# Shaping a nanobody against a RelE/ParE family toxin

The target, a bacterial RelE/ParE family toxin from a type II toxin-antitoxin system: MSRSLAFRRQARQEFDAAGDWYERERSGLGQAFLAEVERVLQRVVSNPEAFPEVLEGIRKAVIKRFPYCLYFRIRGEVIVVLAVFHSARNPAVWRTRK

The starting binder, a 123-residue nanobody: QLQLQESGPGLVKPSETLSLTCTVSGGSINVLFGAWGWIRQPPGKGLEWIGHILLGEPPKYNPSLENRVTISVDTSKNQFSLKLSSVTAADTAVYYCAREKNPFSRALSFDVRGQGTLVTVSS

The site spans the target's helices and a neighboring strand. Target Leu5, Phe7, Phe15, Leu34 and Leu41 supply hydrophobic surface, while target Arg12, Asp16, Asp20, Glu23, Gln31 and Glu38 supply charged and polar groups. The structures are computed and every outcome is inferred from them, with nothing measured.

Residues are numbered sequentially along each chain, not by an antibody scheme, and belong to the binder unless marked as the target's. Each design is built on and compared with the current lead, initially the starting nanobody.

## The three binding loops

Is predicted binding diminished with arginine in place of Lys60, the CDR2 residue that forms a salt bridge with target Asp20?

No, it is about the same, and the current lead stays. Arginine makes the same bridge, so either positive side chain seems to serve.

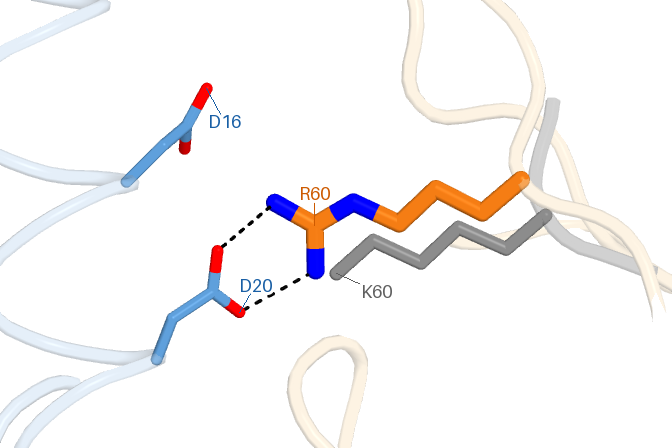
Arginine (orange) in place of Lys60 (gray), beside target Asp16 and Asp20 (blue). Each close-up shows one of several predicted models, with close polar atoms joined by dashes; the text counts only contacts that most of the models share.

Is there any binding penalty from glutamine in place of Leu32, tyrosine in place of Leu54, aspartate in place of Glu57 and tyrosine in place of Phe104? Leu32 touches target Leu5 and Phe7, Leu54 grazes target Arg12, and Glu57 meets target Asp16. Phe104 nestles among helical residues including target Phe15, Gly19 and Leu34.

Yes, a large penalty is predicted, and the mutations are dropped. The nanobody cannot be placed reliably. Added polarity at hydrophobic contacts may be responsible, but no single mutation can be blamed.

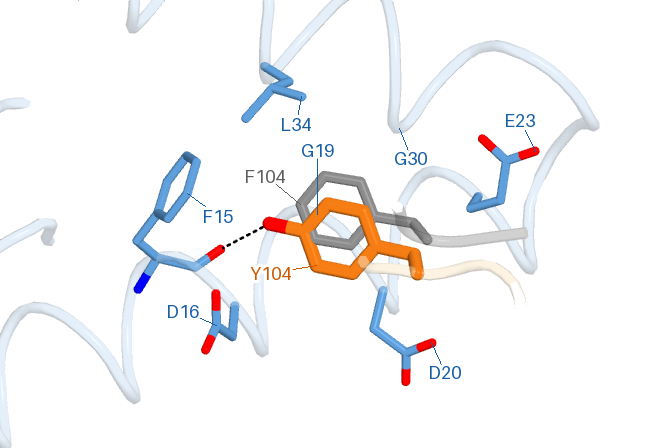
Tyrosine in place of Phe104, among target residues including Phe15, Glu23 and Leu34.

Does alanine in place of Ser109, a CDR3 residue with no consistent target contact, make a stronger binder than the current lead?

No, the two are predicted to be roughly equivalent, so serine stays. Alanine also sits clear of the target, and Leu32 loses its contact with target Leu5 at no apparent cost.

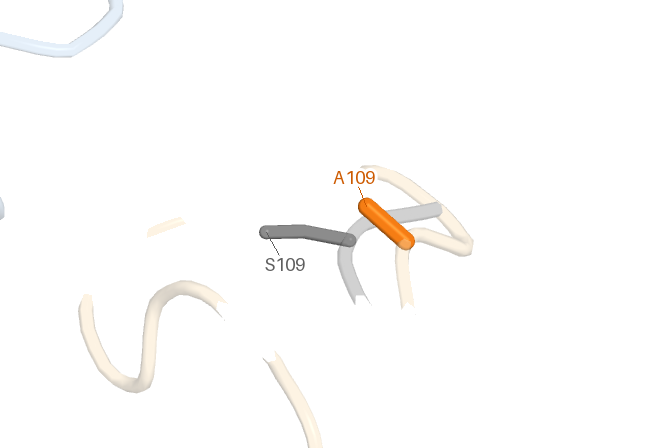
Alanine in place of Ser109, with no target residue near enough to draw.

What happens to affinity with glutamine in place of Leu32, phenylalanine in place of Leu55, aspartate in place of Glu57 and arginine in place of Lys101? Leu32 rests on target Leu5 and Phe7, and Glu57 on target Asp16. Leu55 only brushes target Arg12, as Lys101 does target Gln31.

Predicted affinity falls, and the set is discarded. No dependable binding position emerges to explain why. Both sets containing Gln32 and Asp57 fare worse, but neither isolates those mutations.

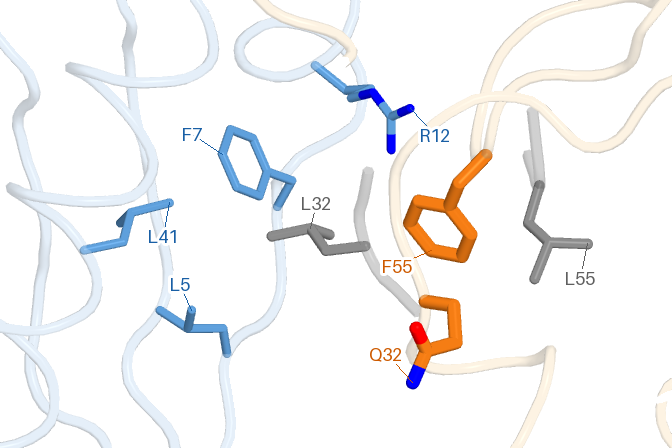
Glutamine in place of Leu32 and phenylalanine in place of Leu55, overlaid near target Leu5, Phe7, Arg12 and Leu41.

Is histidine in place of Asn102 positive, negative or neutral for affinity? This CDR3 asparagine hydrogen-bonds to target Glu23 and lies against target Gln31.

Strongly negative, by prediction, so asparagine stays. The complex no longer has a clear arrangement. A bulkier ring may not fit where the small amide makes its bond.

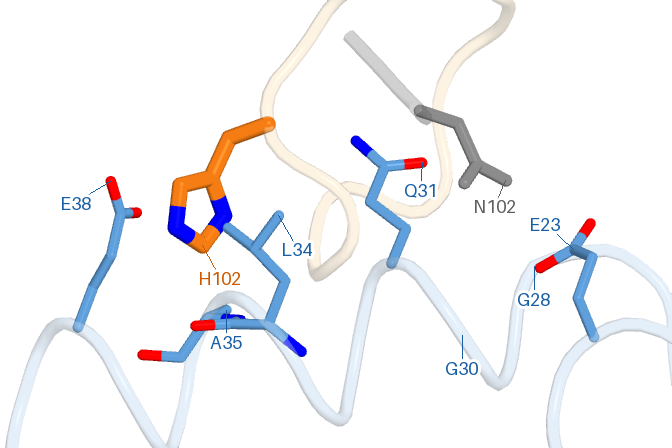
Histidine in place of Asn102, overlaid near target residues including Glu23, Gln31 and Leu34.

Should we worry about combining tyrosine in place of Phe33, arginine in place of Pro103, valine in place of Phe104 and glycine in place of Ser105? Both phenylalanines touch target Phe15 and Leu34, among others. Pro103 also meets target Leu34, and Ser105 skims target Glu23.

Yes, binding is predicted to worsen greatly, and none is kept. The binding geometry becomes uncertain. Changing several hydrophobic contacts along with loop flexibility plausibly removes too much support.

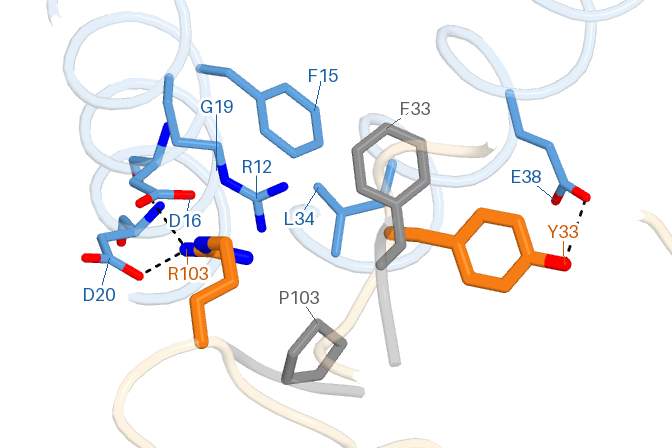
Tyrosine in place of Phe33 and arginine in place of Pro103, near target residues including Phe15, Leu34 and Glu38.

Is binding diminished with tryptophan in place of Phe104, whose ring touches target Phe15, Asp16, Gly19, Asp20, Glu23, Gly30 and Leu34?

No, predicted binding is essentially unchanged, and phenylalanine stays. Tryptophan keeps those contacts and adds hydrogen bonding to target Asp16, including its backbone. Meanwhile Lys60 loses its salt bridge with target Asp20, so gain and loss may cancel.

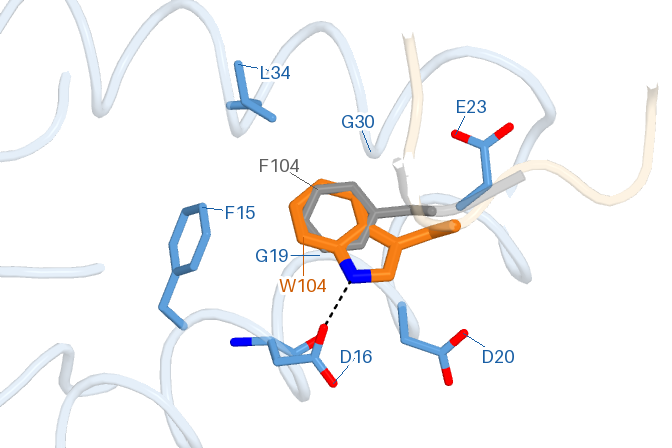
Tryptophan in place of Phe104, among target residues including Phe15, Asp16 and Asp20.

## CDR2 and its surroundings

Is there any penalty from leucine in place of Pro58, a CDR2 residue that makes no lasting contact with the target?

None; the prediction is a bonus, and this design becomes the current lead. Leu58 lies against target Arg12, and Glu57 no longer sits near the like charge of target Asp16. Removing proline may let the loop relieve that repulsion while leucine adds packing.

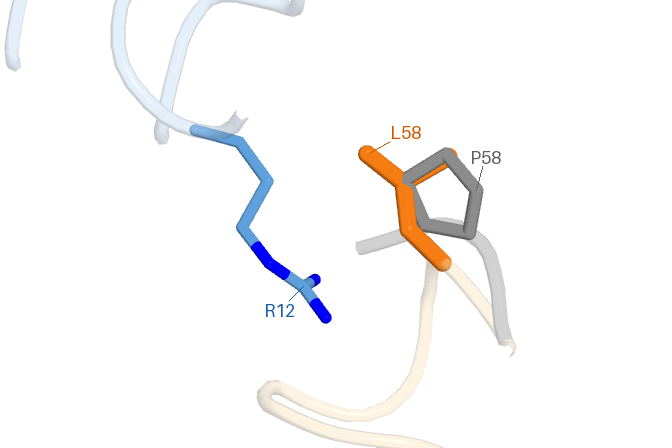
Leucine in place of Pro58, overlaid beside target Arg12.

Does threonine in place of neighboring Pro59, which has no regular target contact, make a stronger binder than the current lead?

Yes, it is predicted to be stronger, and the current lead now carries Leu58 and Thr59. Threonine makes no stable contact itself, but Glu57 gains target Phe7 and Phe104 loses target Leu34. The benefit is probably indirect, through loop shape.

With both prolines replaced, CDR2 sits differently than at the start. Leu54, Leu55 and Leu58 all reach target Phe15, and Glu57 forms a salt bridge with target Arg12.

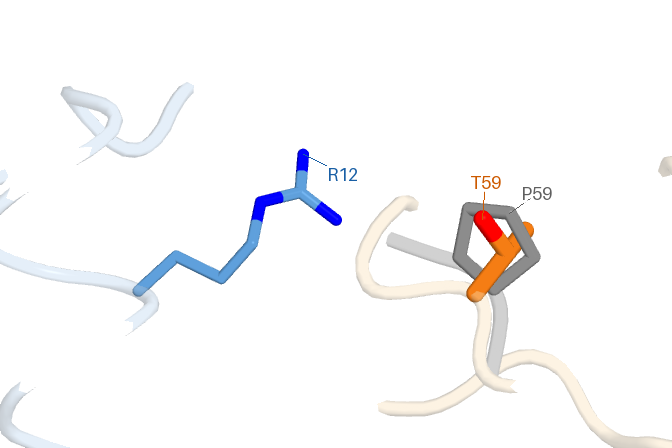
Threonine in place of Pro59, overlaid near target Arg12.

What happens to affinity with aspartate in place of Gly34, threonine in place of Leu55, tyrosine in place of Glu57 and serine in place of Asn102? Gly34's backbone hydrogen-bonds to target Glu38, and Leu55 covers target Phe7, Phe15 and Leu41. Glu57 engages target Ala6, Phe7 and Arg12, while Asn102 holds target Glu23 and Gln31.

Predicted affinity drops sharply, and the set is discarded. Without a trustworthy arrangement, causes are guesses, though an acid near target Glu38 and the loss of target Arg12's charge partner are both plausible.

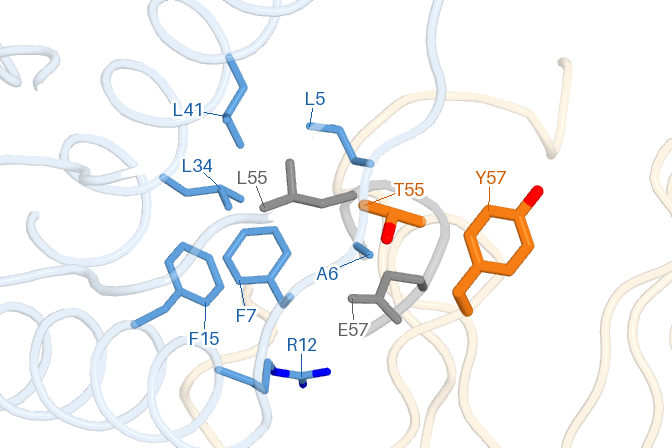
Tyrosine in place of Glu57 and threonine in place of Leu55, near target residues including Phe7, Arg12 and Leu41.

Is lysine in place of Leu58 positive, negative or neutral? The leucine now rests against target Phe7, Arg12 and Phe15.

Most likely negative for modelled affinity, so leucine stays. Lysine instead touches target Asp16 and forms a salt bridge with target Asp20. Phe33 gains target Leu41, but Leu55 loses it, Leu54 loses target Leu34, and Gly34 loses its bond to target Glu38. The new bridge apparently cannot repay the disturbed packing.

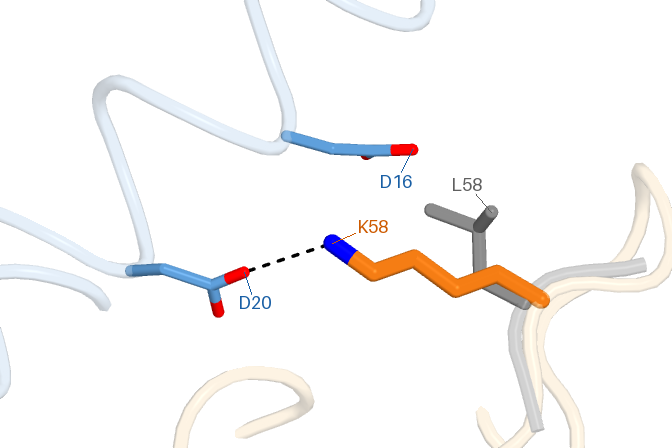
Lysine in place of Leu58, overlaid beside target Asp16 and Asp20.

## The target's helical face

Should we worry about tyrosine in place of Phe104 on its own? In the current lead, this ring touches target Phe15, Gly19, Asp20, Glu23 and Gly30.

Yes, binding is predicted to be far worse, and phenylalanine stays. Tyrosine keeps most contacts but trades target Phe15 for target Leu34. Its hydroxyl finds no hydrogen bond and may push the ring out of position. Tryptophan's earlier tolerance suggests that size alone is not the problem.

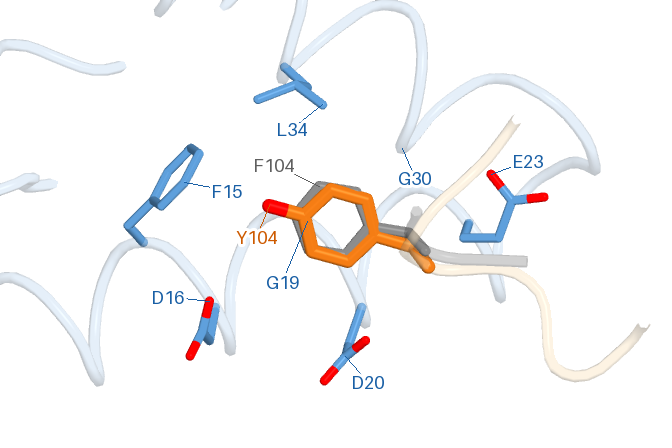
Tyrosine in place of Phe104, among target residues including Phe15, Gly19 and Leu34.

Is binding diminished with isoleucine in place of Leu54, which touches target Phe15 and Leu34 from CDR2?

Yes, predicted binding is diminished, so leucine stays. Isoleucine keeps only target Phe15, and Glu57 loses its packing against target Phe7. The two side chains are similarly hydrophobic, so the position of the branch probably matters.

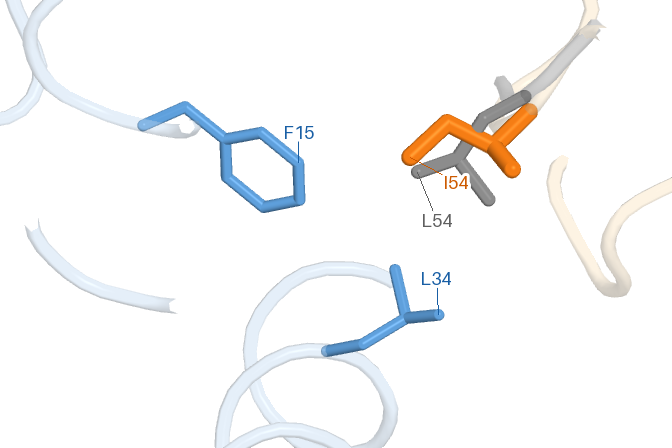
Isoleucine in place of Leu54, beside target Phe15 and Leu34.

Is there any penalty from glycine in place of Asn102, the partner of target Glu23 and Gln31?

Yes, a heavy one is predicted, and the mutation is dropped. Glycine loses the bond to target Glu23 and scarcely reaches target Gln31, which also loses its hydrogen bond with Lys101's backbone. Leu55 gains contact with target Glu38. Asparagine likely both anchors and shapes CDR3.

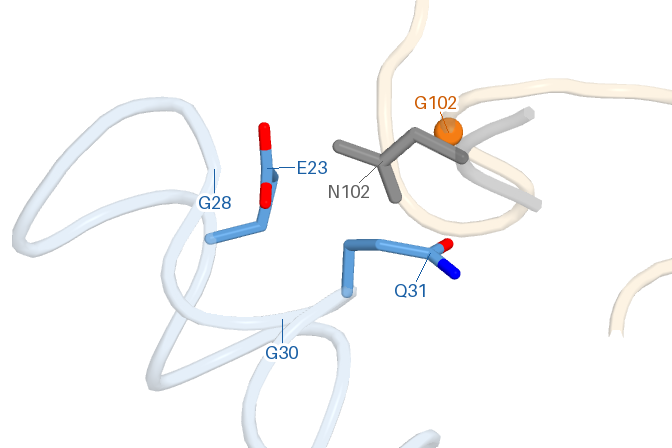
Glycine in place of Asn102, near target Glu23, Gly28, Gly30 and Gln31.

Does histidine in place of Phe104, the ring lying across target Phe15, Gly19, Asp20, Glu23 and Gly30, make a stronger binder?

No, it is predicted to be much weaker, and the current lead stands. Histidine loses target Asp20 and Gly30 while keeping the rest. A smaller, more polar ring probably fills this hollow poorly.

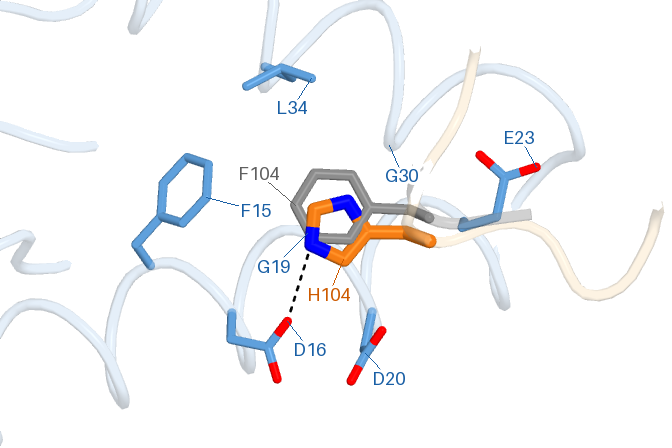
Histidine in place of Phe104, among target residues including Phe15, Asp20 and Gly30.

What does serine in place of Asn102 do by itself, given that asparagine bonds to target Glu23 and leans on target Gln31?

It reduces predicted affinity and is not kept. Serine hydrogen-bonds to target Gln31 instead, perhaps being too short to reach target Glu23. Keeping a polar contact may explain why it costs less than glycine.

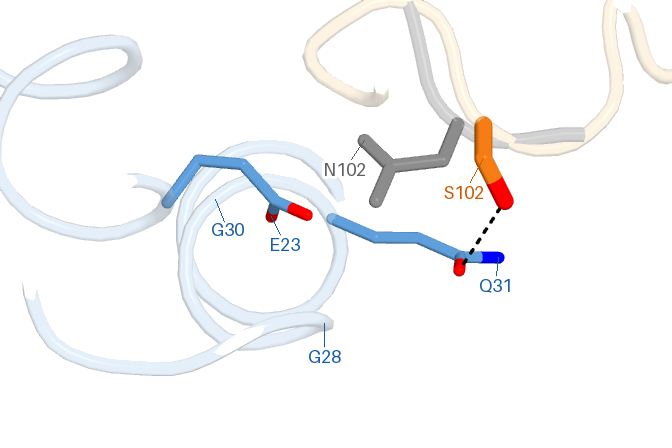
Serine in place of Asn102, near target Glu23, Gly28, Gly30 and Gln31.

Is tyrosine in place of Gly34 positive, negative or neutral? This CDR1 glycine hydrogen-bonds through its backbone to target Glu38.

Strongly negative for computed affinity, so glycine stays. Tyrosine loses the bond and finds no lasting contact, while Arg106 comes near the like charge of target Arg24. Lacking a side chain probably lets glycine bring the backbone close.

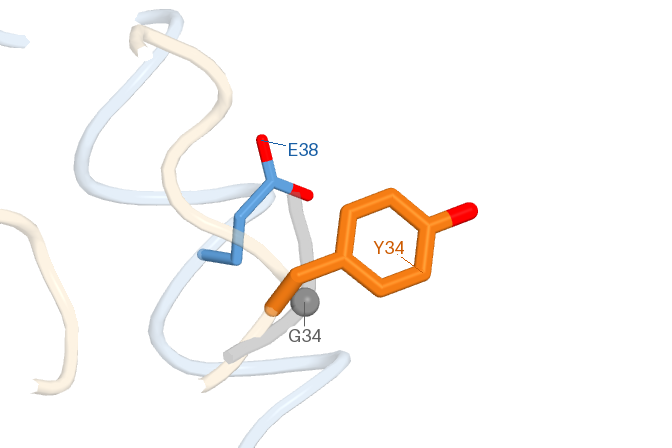
Tyrosine in place of Gly34, beside target Glu38.

## Where the target's strand meets its helices

Should we worry about tyrosine in place of Leu55, which sits against target Phe7, Phe15 and Leu41?

Yes, binding is predicted to worsen greatly, and leucine stays. Tyrosine keeps those neighbors and adds target Val37 and Glu38, so the contacts alone do not explain the loss. Crowding or a buried hydroxyl might.

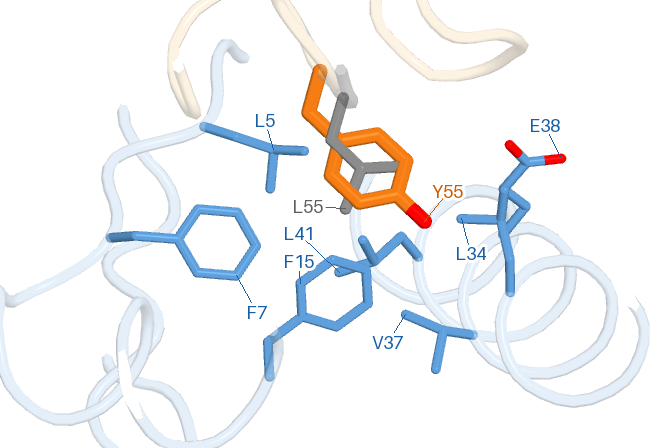
Tyrosine in place of Leu55, among target residues including Phe7, Phe15, Val37 and Leu41.

Is binding diminished with glycine in place of Ile29, alanine in place of Gly56, aspartate in place of Glu57 and lysine in place of Ser105? Ile29 and Gly56 have no consistent target contact, and Ser105 grazes target Glu23. Glu57 touches target Ala6 and Phe7, bonds to the latter's backbone and pairs with target Arg12.

No, predicted binding is enhanced, and this design becomes the current lead. Gly29 stays clear of the target, while Ala56 brushes target Ser4 and Leu5. Asp57 gives up packing against target Phe7, keeps the other interactions and adds a backbone hydrogen bond to target Arg12. Lys105 lies along target Glu23 and hydrogen-bonds to target Ser27.

Elsewhere, Leu32 and Leu55 gain target Leu5, Phe33 gains target Leu41, and Leu55 leaves target Phe15. A closer fit along the strand and a positive charge near target Glu23 may both help, but no mutation can be credited alone.

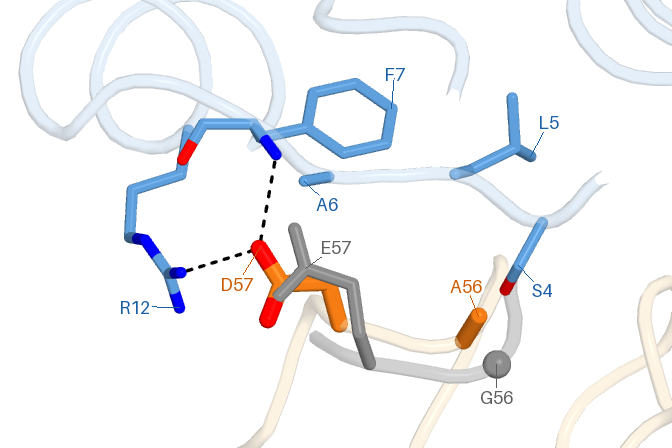
Aspartate in place of Glu57 and alanine in place of Gly56, beside target Ser4, Leu5, Ala6, Phe7 and Arg12.

## The whole interface

The best design overall carries Gly29, Ala56, Asp57, Leu58, Thr59 and Lys105. It is predicted to bind far better than the starting nanobody, with a confidently modelled interface.

Its sequence: QLQLQESGPGLVKPSETLSLTCTVSGGSGNVLFGAWGWIRQPPGKGLEWIGHILLADLTKYNPSLENRVTISVDTSKNQFSLKLSSVTAADTAVYYCAREKNPFKRALSFDVRGQGTLVTVSS

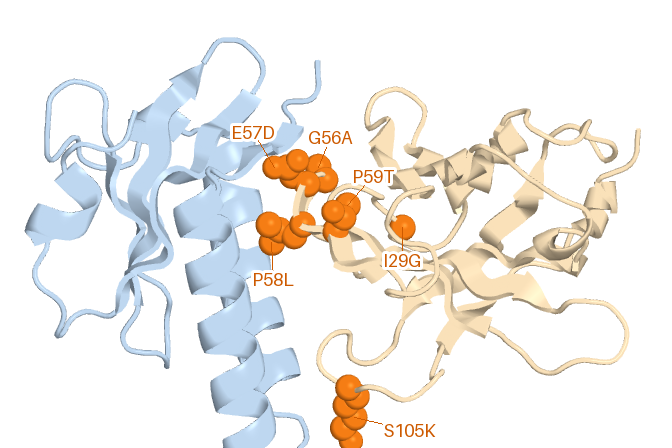
The final complex, with the target pale blue, the binder pale orange and side chains that differ from the start as orange spheres.

The predictions favor leucines at binder positions 54, 55 and 58, covering target Leu5, Phe7, Phe15, Leu34 and Leu41, in a CDR2 without prolines at 58 and 59. Leu32, Phe33 and Pro103 extend the packing, though none is tested alone. Position 104 needs a large, mostly nonpolar ring: phenylalanine, or tryptophan at least in the starting design.

Around this core, the favored design has glycine at 34 for a backbone bond to target Glu38, asparagine at 102 for target Glu23, an acid at 57 for target Arg12 and a positive side chain at 60 for target Asp20. Lysine at 105 may add support.

The predictions argue against tyrosine at 34, 55 or 104, histidine at 102 or 104, a shortened side chain at 102, isoleucine at 54 and lysine at 58. They favor preserving the hydrophobic fit over gaining an extra contact or salt bridge at its expense.